# Reshaping a nanobody interface on an ABC-transporter ATP-binding protein

The target is an ABC-transporter ATP-binding protein from Bacillota, possibly one domain of a larger chain. Proteins of this family use ATP to power transport across membranes. The binder is a nanobody of 124 residues, and both chains are numbered sequentially from their first residue.

Target sequence: MLTYELRDVSLTLGRKRIFSGLDLKLEGRVIGLLGPNGAGKTSLMRLLATLLRPTRGQILLHGRDIVREPAYARTRIGYVPQHFRPPGDLTGRQVLQYLGALRDVVEAERIDRCLVQTGLSRVADQAAGAYSGGTLRRLALAQALLSDPQVLLMDEPTAGLDPEEQDRFQTLVRGLAERGAQVLISTHLLAEVSQLADTAVVLHEGRILFAGPAPDLLARTGAQRLQDAYLRLLRDPALQVVGARP

Starting nanobody: QVQLVESGGGLVQAGGSLRLSCAASRRFSSKYEVAWFRQAPGKEREFVAKIILILDVPTYGDSVKGRFTISRDKGKNTVYLQMDSLKPEDTAVYYCAAKPPWDLYLDRDEYQYWGQGTQVTVSS

Computed backbone of the complex, before any changes:
Amino acid sequence: MLTYELRDVSLTLGRKRIFSGLDLKLEGRVIGLLGPNGAGKTSLMRLLATLLRPTRGQILLHGRDIVREPAYARTRIGYVPQHFRPPGDLTGRQVLQYLGALRDVVEAERIDRCLVQTGLSRVADQAAGAYSGGTLRRLALAQALLSDPQVLLMDEPTAGLDPEEQDRFQTLVRGLAERGAQVLISTHLLAEVSQLADTAVVLHEGRILFAGPAPDLLARTGAQRLQDAYLRLLRDPALQVVGARP
Amino acid sequence: QVQLVESGGGLVQAGGSLRLSCAASRRFSSKYEVAWFRQAPGKEREFVAKIILILDVPTYGDSVKGRFTISRDKGKNTVYLQMDSLKPEDTAVYYCAAKPPWDLYLDRDEYQYWGQGTQVTVSS
Repeated sequence: MLTYELRDVSLTLGRKRIFSGLDLKLEGRVIGLLGPNGAGKTSLMRLLATLLRPTRGQILLHGRDIVREPAYARTRIGYVPQHFRPPGDLTGRQVLQYLGALRDVVEAERIDRCLVQTGLSRVADQAAGAYSGGTLRRLALAQALLSDPQVLLMDEPTAGLDPEEQDRFQTLVRGLAERGAQVLISTHLLAEVSQLADTAVVLHEGRILFAGPAPDLLARTGAQRLQDAYLRLLRDPALQVVGARP
Repeated sequence: QVQLVESGGGLVQAGGSLRLSCAASRRFSSKYEVAWFRQAPGKEREFVAKIILILDVPTYGDSVKGRFTISRDKGKNTVYLQMDSLKPEDTAVYYCAAKPPWDLYLDRDEYQYWGQGTQVTVSS
């Protein structure tokens, strides 16, 4: 079970206040973080990945304070960013070698495993600048796997992909989760959450509108699709649930 | 802050060789990319060669492939450009440049540190 806890977390970037005293407990094997662009999803993912420090508050991963001990988190977390633009003159293999070397993970066998896991072996020695969007997205997953992480944080991992590429990526993620990976996916594409996630969290303008089992979101709102459930939450505050269990 | 100083330029006859050095004021981070560029009078700056230090992987411009070799001295803060089989069209001011490691989350793609250049003149 992936377990995150945010205690009184505030974040200000420049003049913009993203979160003001956010309290949230996330628990699940595959957690879906839902919300429109601008809701704070990328900022939250970066906080959870220790790529941003909160202005105030604590963040616990499996009970450990990762604001105070970011090295603990970094050895356990793989992060798939929304925008992944490696140097285009490097091959996919060279991108993994480069990022692995930056992280003190340089074993050729590890790199080959990551290429196999993400279906990149046949294109590994082609320049990354020639990769399609779907291929680049799988390379972003491959680099996240270099440390053999227990926790995978994925920021909009299928955004902009056609349906076949989305399905291929989702199949990869499902396979990783079945082998014990603990996954958090941010997305505004609710179909992805309904098929993969056991827990849903709805974020809007830096506030949590719902957190709990994904089926409960549908039942609570009376919606058959998560997109409709999200819209109903926006219109009716009485449907909103803050925090997961307890 | 890194300061880069080129050396090794000069006058040489066609077919000859020169070795350029790029020295840094501080030890190069193994994460840096270091490149050589050149600019002849009235022409745009041209990429010559680069090396990604942590991978020890060189890349060359088409006009210099097979004639120039970029390398580093692991014991010193120095990157070298060995220039063999020089031609008059290689005449230019040669610049060393460095950029920090590519950041996974930031779209930075520009060399931040530049030397003042060293003149290479190849006579016929």

The starting nanobody touches the target with all three of its variable loops. In CDR1, Lys31 lies against the target's Leu102. In CDR2, Lys50 forms a salt bridge with target Asp89, while Ile52, Ile54 and Leu55 make a greasy patch over target residues Leu90, Gln97, Tyr98 and Ala101. CDR3 reaches furthest. Its Trp102 sits among target residues Phe84, Arg85, Pro86, Pro87, Tyr98 and Leu99, Leu104 meets Phe84 and Gln143, Tyr105 meets Leu51, Tyr79 and Pro81, and Asp107 pairs with Arg85.

Every structure here, and every gain, loss or tie, is a computer prediction and not a laboratory measurement. Each mutant is compared with the reference, meaning the best design so far, and replaces it only if the calculation favors it.

## Leu55Tyr

The first mutation replaces Leu55 of CDR2 with tyrosine, and it is strongly disfavored by the calculation. In the reference, Leu55 rests against the target's Gln97 and Tyr98. The mutant has no reliably predicted placement on the target, so its new contacts cannot be read. Tyrosine is bulkier than leucine and carries a polar hydroxyl, and this spot may tolerate neither. The reference keeps Leu55.

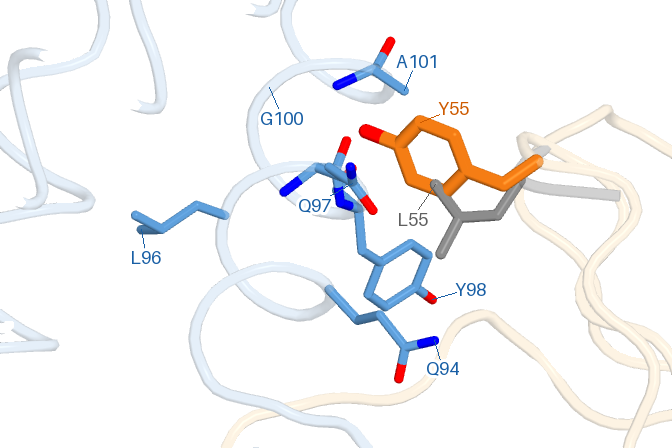
Close-up of Leu55Tyr laid onto the earlier design's pose, with the old side chain in gray, the new one in orange and target residues, including Gln97 and Tyr98, in blue. These views use one predicted model apiece and draw its polar contacts as dashes; some don't hold up in repeat predictions, and the text doesn't count them.

## Ile52Phe

Also in CDR2, Ile52 becomes phenylalanine. The modelled interface improves, and this mutant becomes the new reference. Ile52 touches the target's Leu90 and Tyr98; Phe52 instead covers Pro87, Asp89 and Leu90. The neighboring Leu55 also picks up contacts with Leu90 and Gln94. A plausible reason is that the larger, flat aromatic ring covers more of this largely nonpolar surface than isoleucine can.

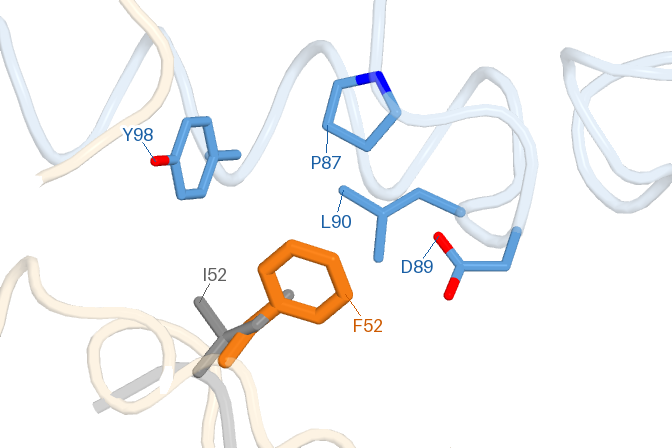
Close-up of Ile52Phe with target residues Pro87, Asp89, Leu90 and Tyr98.

## Phe52Leu

The same position now changes from phenylalanine to leucine, and the calculation disfavors it. Leu52 returns to the target's Leu90 and Tyr98, the pair that isoleucine touched, and gives up Pro87 and Asp89. Leu55 loses its contacts with Leu90 and Gln94 as well. Leucine is as greasy as isoleucine but has no ring, which suggests that aromatic size, and not just oiliness, is useful here. Phe52 stays in the reference.

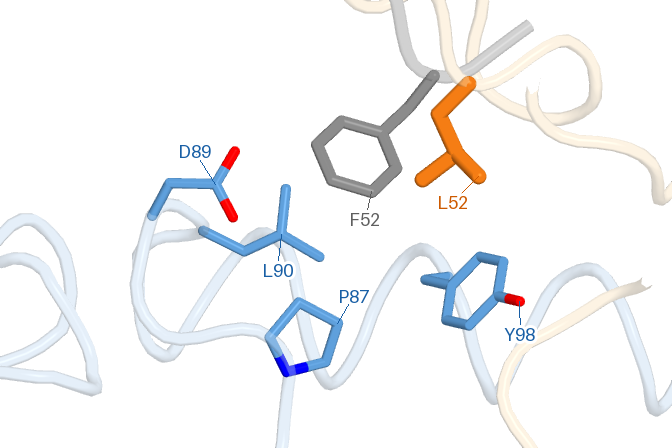
Close-up of Phe52Leu with target residues Pro87, Asp89, Leu90 and Tyr98.

## Val57Tyr

Further along CDR2, Val57 becomes tyrosine, with essentially no change in the predicted outcome. Val57 touches only the target's Gln94, and Tyr57 adds Leu90 to that. The extra contact earns nothing in the calculation, perhaps because the position lies at the margin of the interface. The reference keeps Val57.

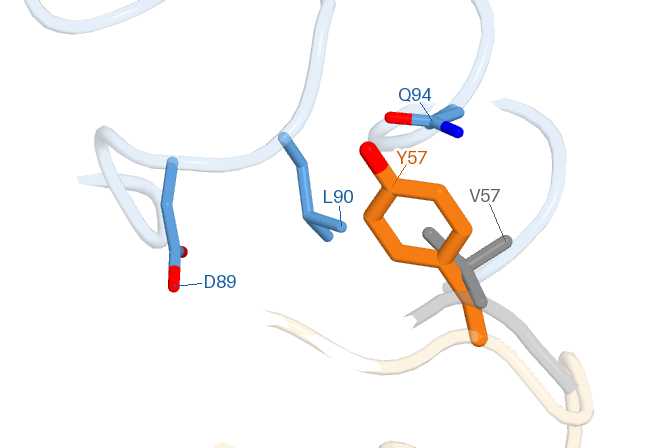
Close-up of Val57Tyr with target residues Asp89, Leu90 and Gln94.

## Pro101Val

Pro101 sits in CDR3, just before Trp102. Changing it to valine is strongly disfavored. In the reference, the proline only grazes the target's Tyr98 and Leu102, whereas Val101 makes a firmer contact with Tyr98. Elsewhere, Leu55 loses its contact with Leu90. Since valine is also nonpolar and of similar size, the cost may come from losing proline's rigid ring, which restrains the loop. Pro101 remains.

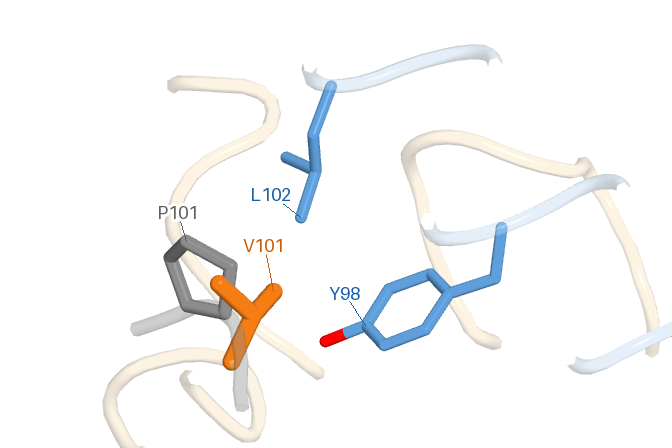
Close-up of Pro101Val with target residues Tyr98 and Leu102.

## Trp102Phe

The central aromatic residue of CDR3, Trp102, is exchanged for phenylalanine. The mutation is favored by the calculation, and Phe102 enters the reference. The new ring keeps all six of tryptophan's neighbors on the target: Phe84, Arg85, Pro86, Pro87, Tyr98 and Leu99. The binder's backbone at this position also keeps its hydrogen bond to Tyr98. What disappears is the hydrogen bond from the tryptophan side chain to the backbone of Arg85, along with Leu55's contact with Gln94. The contacts alone would not predict a gain; one possibility is that a smaller, wholly nonpolar ring suits this pocket better.

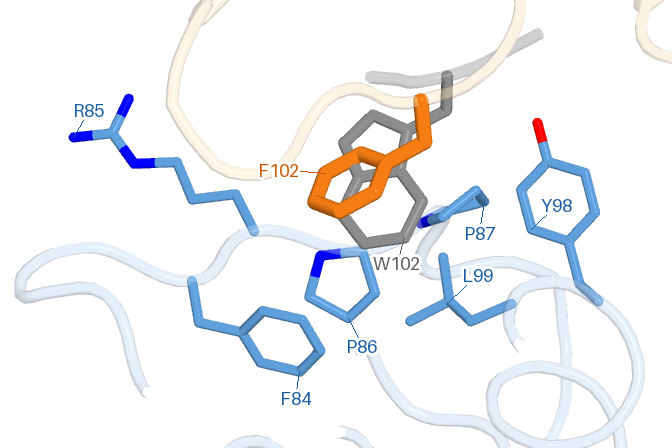
Close-up of Trp102Phe with target residues Phe84, Arg85, Pro86, Pro87, Tyr98 and Leu99.

## Arg108Pro

Arg108 lies in the later part of CDR3 and has no steady contact with the target. Replacing it with proline is nonetheless strongly disfavored. Pro108 has no steady contact either, so the interface does not explain the loss. Proline restricts the backbone, and the likelier cause is a disturbed loop shape. The reference retains Arg108.

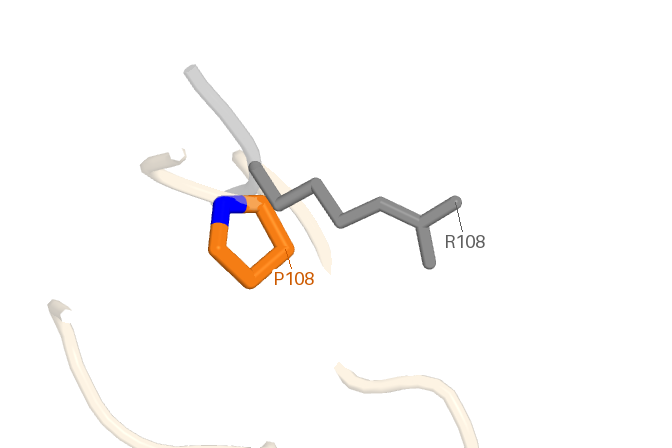
Close-up of Arg108Pro, with no target residue close enough to be drawn.

## Pro101Ala

Position 101 is changed again, this time to alanine, and the modelled interface deteriorates badly. Pro101 now rests on the target's Leu102, while Ala101 shifts to Tyr98. The salt bridge between the binder's Asp107 and target Arg85 is also lost. Alanine is small and nonpolar but lacks the rigid ring, so a loosened loop is again a reasonable inference. Pro101 is kept.

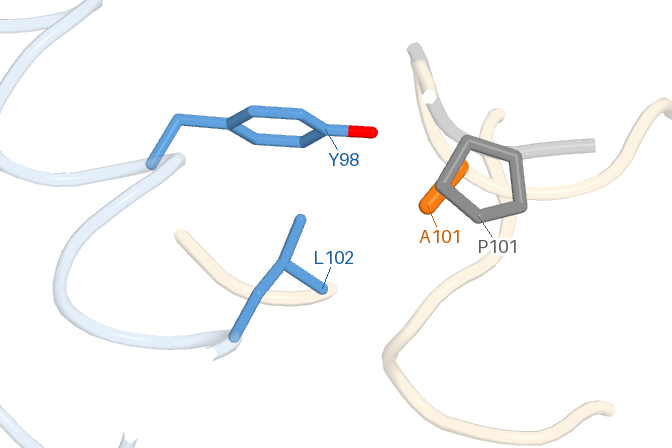
Close-up of Pro101Ala with target residues Tyr98 and Leu102.

## Pro101Tyr

Tyrosine at position 101 is strongly disfavored too. Here the listed contact does not change at all: Tyr101 meets the target's Leu102, just as Pro101 does. That contact therefore cannot account for the drop. Tyrosine brings bulk and a hydroxyl but not proline's stiffness, and that missing stiffness is the simplest candidate. The reference is unchanged.

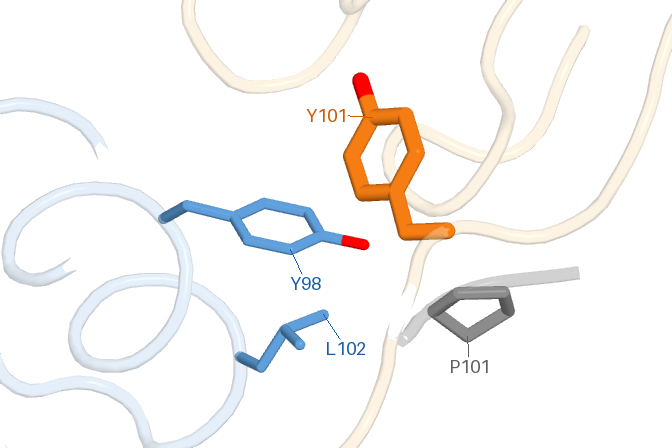
Close-up of Pro101Tyr with target residues Tyr98 and Leu102.

## Pro101Lys

With lysine at position 101, the prediction is again much poorer. Lys101 only brushes the target's Tyr98 and Leu102, and the neighboring Phe102 loses its contact with Phe84. A long, charged, flexible side chain has little to offer a greasy residue such as Leu102, and it also lacks the proline ring. Pro101 stays in place.

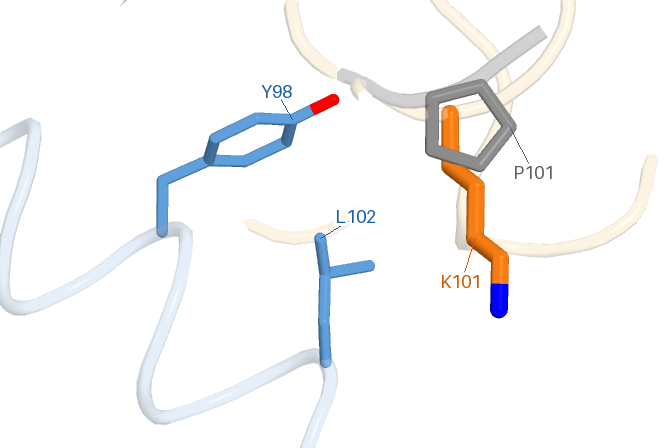
Close-up of Pro101Lys with target residues Tyr98 and Leu102.

## Tyr105Val

Tyr105, in the middle of CDR3, becomes valine. The calculation favors this mutant, and Val105 joins Phe52 and Phe102 in the reference. In the current reference, Tyr105 touches the target's Arg46 and Leu51, and Val105 touches the same two. The salt bridge from Asp107 to the target's Arg85 disappears, yet the design still gains. The contacts do not show why; perhaps a compact, nonpolar side chain is a better match for Leu51 than a large one with a hydroxyl.

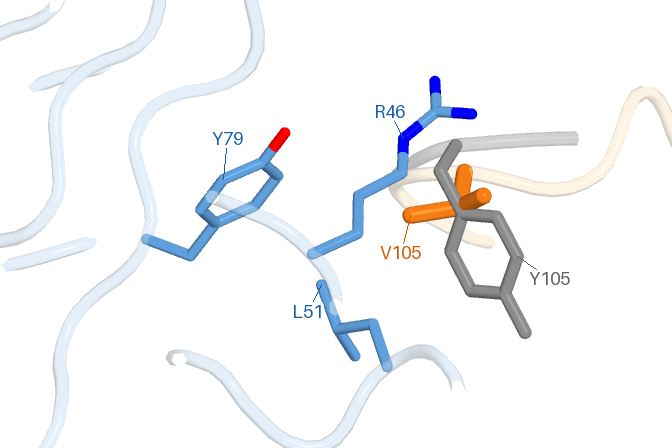
Close-up of Tyr105Val with target residues Arg46, Leu51 and Tyr79.

## Pro101Ala, with Val105 in place

The alanine mutation is now made in the updated reference, and it remains strongly disfavored. As before, the contact moves from the target's Leu102 to Tyr98. This time Phe102 loses Phe84, and the Asp107 salt bridge is already absent from the reference, so its loss cannot be the cause here. The need for proline appears to hold in both backgrounds. Pro101 stays.

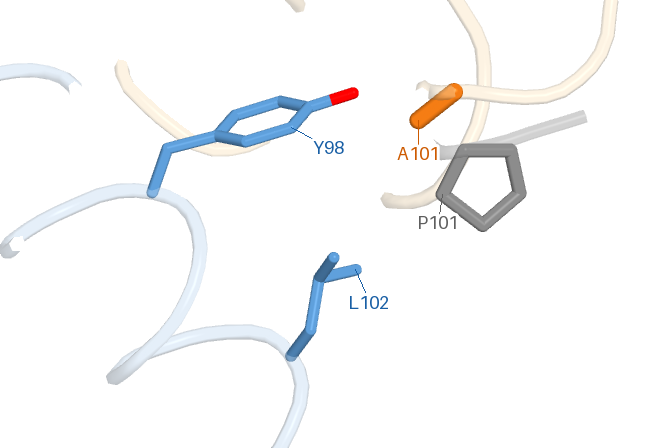
Close-up of Pro101Ala, made in the Val105 reference, with target residues Tyr98 and Leu102.

## Leu104Pro

Leu104 of CDR3 is replaced by proline, and the modelled interface deteriorates. Leu104 touches the target's Pro81, Phe84 and Gln143, whereas Pro104 holds only Phe84. Val105 gains a contact with Tyr79, and Asp107 recovers its salt bridge with Arg85, but these do not make up the difference. Proline's stiff ring probably cannot reach what leucine's longer, flexible side chain does. Leu104 remains.

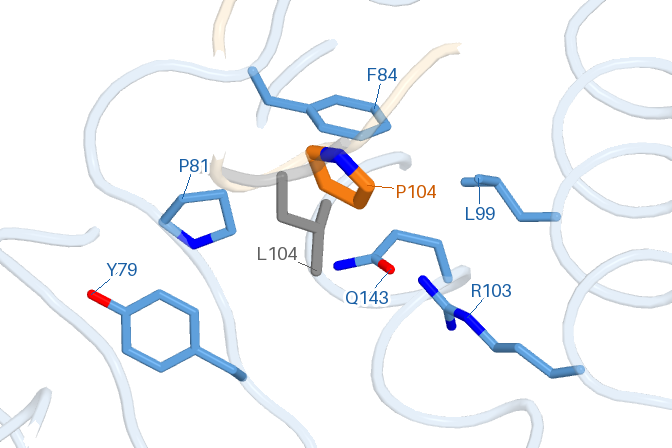
Close-up of Leu104Pro with target residues Tyr79, Pro81, Phe84, Leu99, Arg103 and Gln143.

## Val57Ile

Back in CDR2, Val57 becomes isoleucine, and the prediction is about level with the reference. Val57 makes only marginal contact with the target's Leu90 and Gln94, while Ile57 settles on Gln94. One more carbon on an already nonpolar side chain is a small change, and the calculation treats it as one. Val57 is retained.

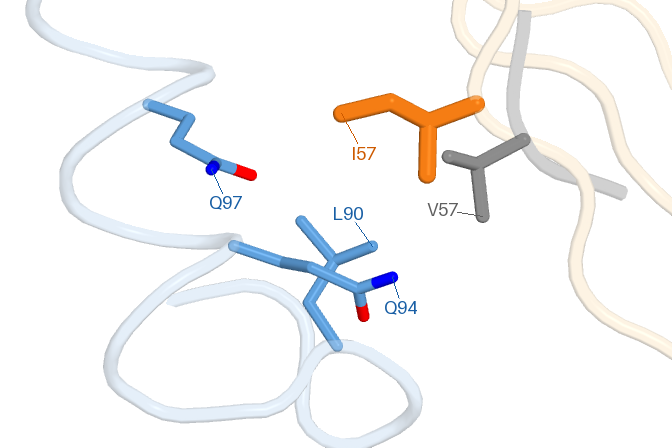
Close-up of Val57Ile with target residues Leu90, Gln94 and Gln97.

## Ser30Arg

In CDR1, Ser30 becomes arginine, which makes no real difference to the calculation. Neither side chain has a steady contact with the target. Even a large, positively charged group seems to matter little when it finds no partner. Ser30 stays.

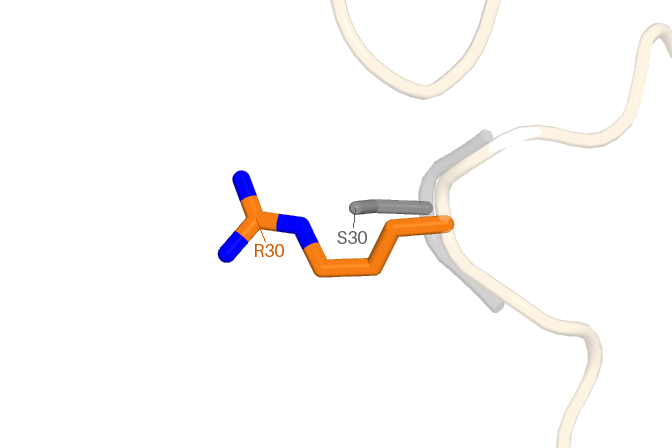
Close-up of Ser30Arg, with no target residue close enough to be drawn.

## Glu33Ala

Glu33, also in CDR1, is changed to alanine, and the outcome is again a near tie. Glu33 hydrogen-bonds to the target's Tyr98, while Ala33 has no steady contact. Losing the bond without a penalty suggests that it contributes little to the predicted binding. The reference keeps Glu33.

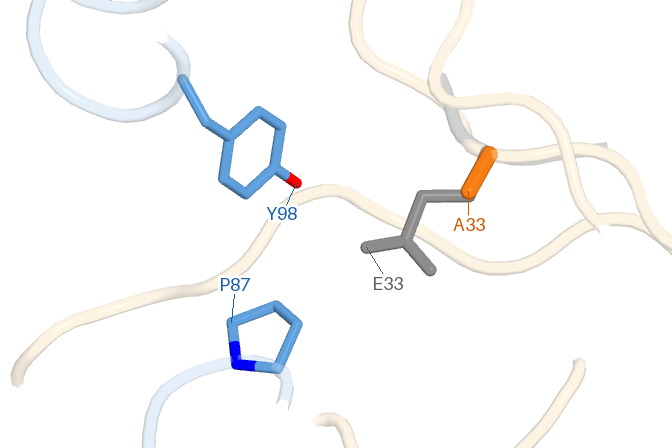
Close-up of Glu33Ala with target residues Pro87 and Tyr98.

## The resulting design

The best design carries three mutations relative to the start: Ile52Phe, Trp102Phe and Tyr105Val. The calculation favors it by a large margin over the starting nanobody, and its placement on the target is predicted with confidence.

Final nanobody: QVQLVESGGGLVQAGGSLRLSCAASRRFSSKYEVAWFRQAPGKEREFVAKIFLILDVPTYGDSVKGRFTISRDKGKNTVYLQMDSLKPEDTAVYYCAAKPPFDLVLDRDEYQYWGQGTQVTVSS

In this model, Phe52 meets the target's Pro87, Leu90 and Tyr98, Phe102 keeps its six neighbors, and Val105 rests on Arg46 and Leu51. Lys50 still pairs with Asp89, which Thr59 also contacts through a hydrogen bond.

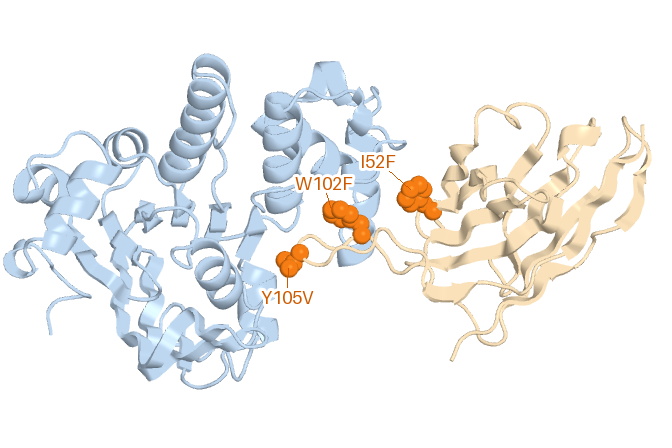
The whole final complex, with the target in pale blue, the binder in pale orange and the side chains that differ from the start as orange spheres.

## What this target wants from a binder

The predictions favor a mostly nonpolar binding face, centered on the target's Tyr98 and the stretch from Phe84 to Leu90. Position 52 calls for an aromatic ring: phenylalanine surpasses both isoleucine and leucine. Position 102 also suits phenylalanine, which does better than tryptophan despite one hydrogen bond fewer. At position 105, compact valine is preferred to tyrosine, and leucine is the better choice at 55 over tyrosine and at 104 over proline.

Pro101 is the clearest requirement. Valine, alanine, tyrosine and lysine all fail badly there, whatever their size or charge, so the shape of the loop probably matters more than the contact itself. Arg108 teaches a related lesson: a residue that never steadily touches the target can still be a poor place to introduce proline.

Positions 30, 33 and 57 tolerate the changes tried, so they offer freedom but little predicted gain. Polar contacts deserve caution. The Asp107 salt bridge with Arg85 is absent from one favored mutant and present in a disfavored one, so it is a poor guide by itself. The Lys50 pairing with Asp89 persists from start to finish but is never tested, so its value remains open.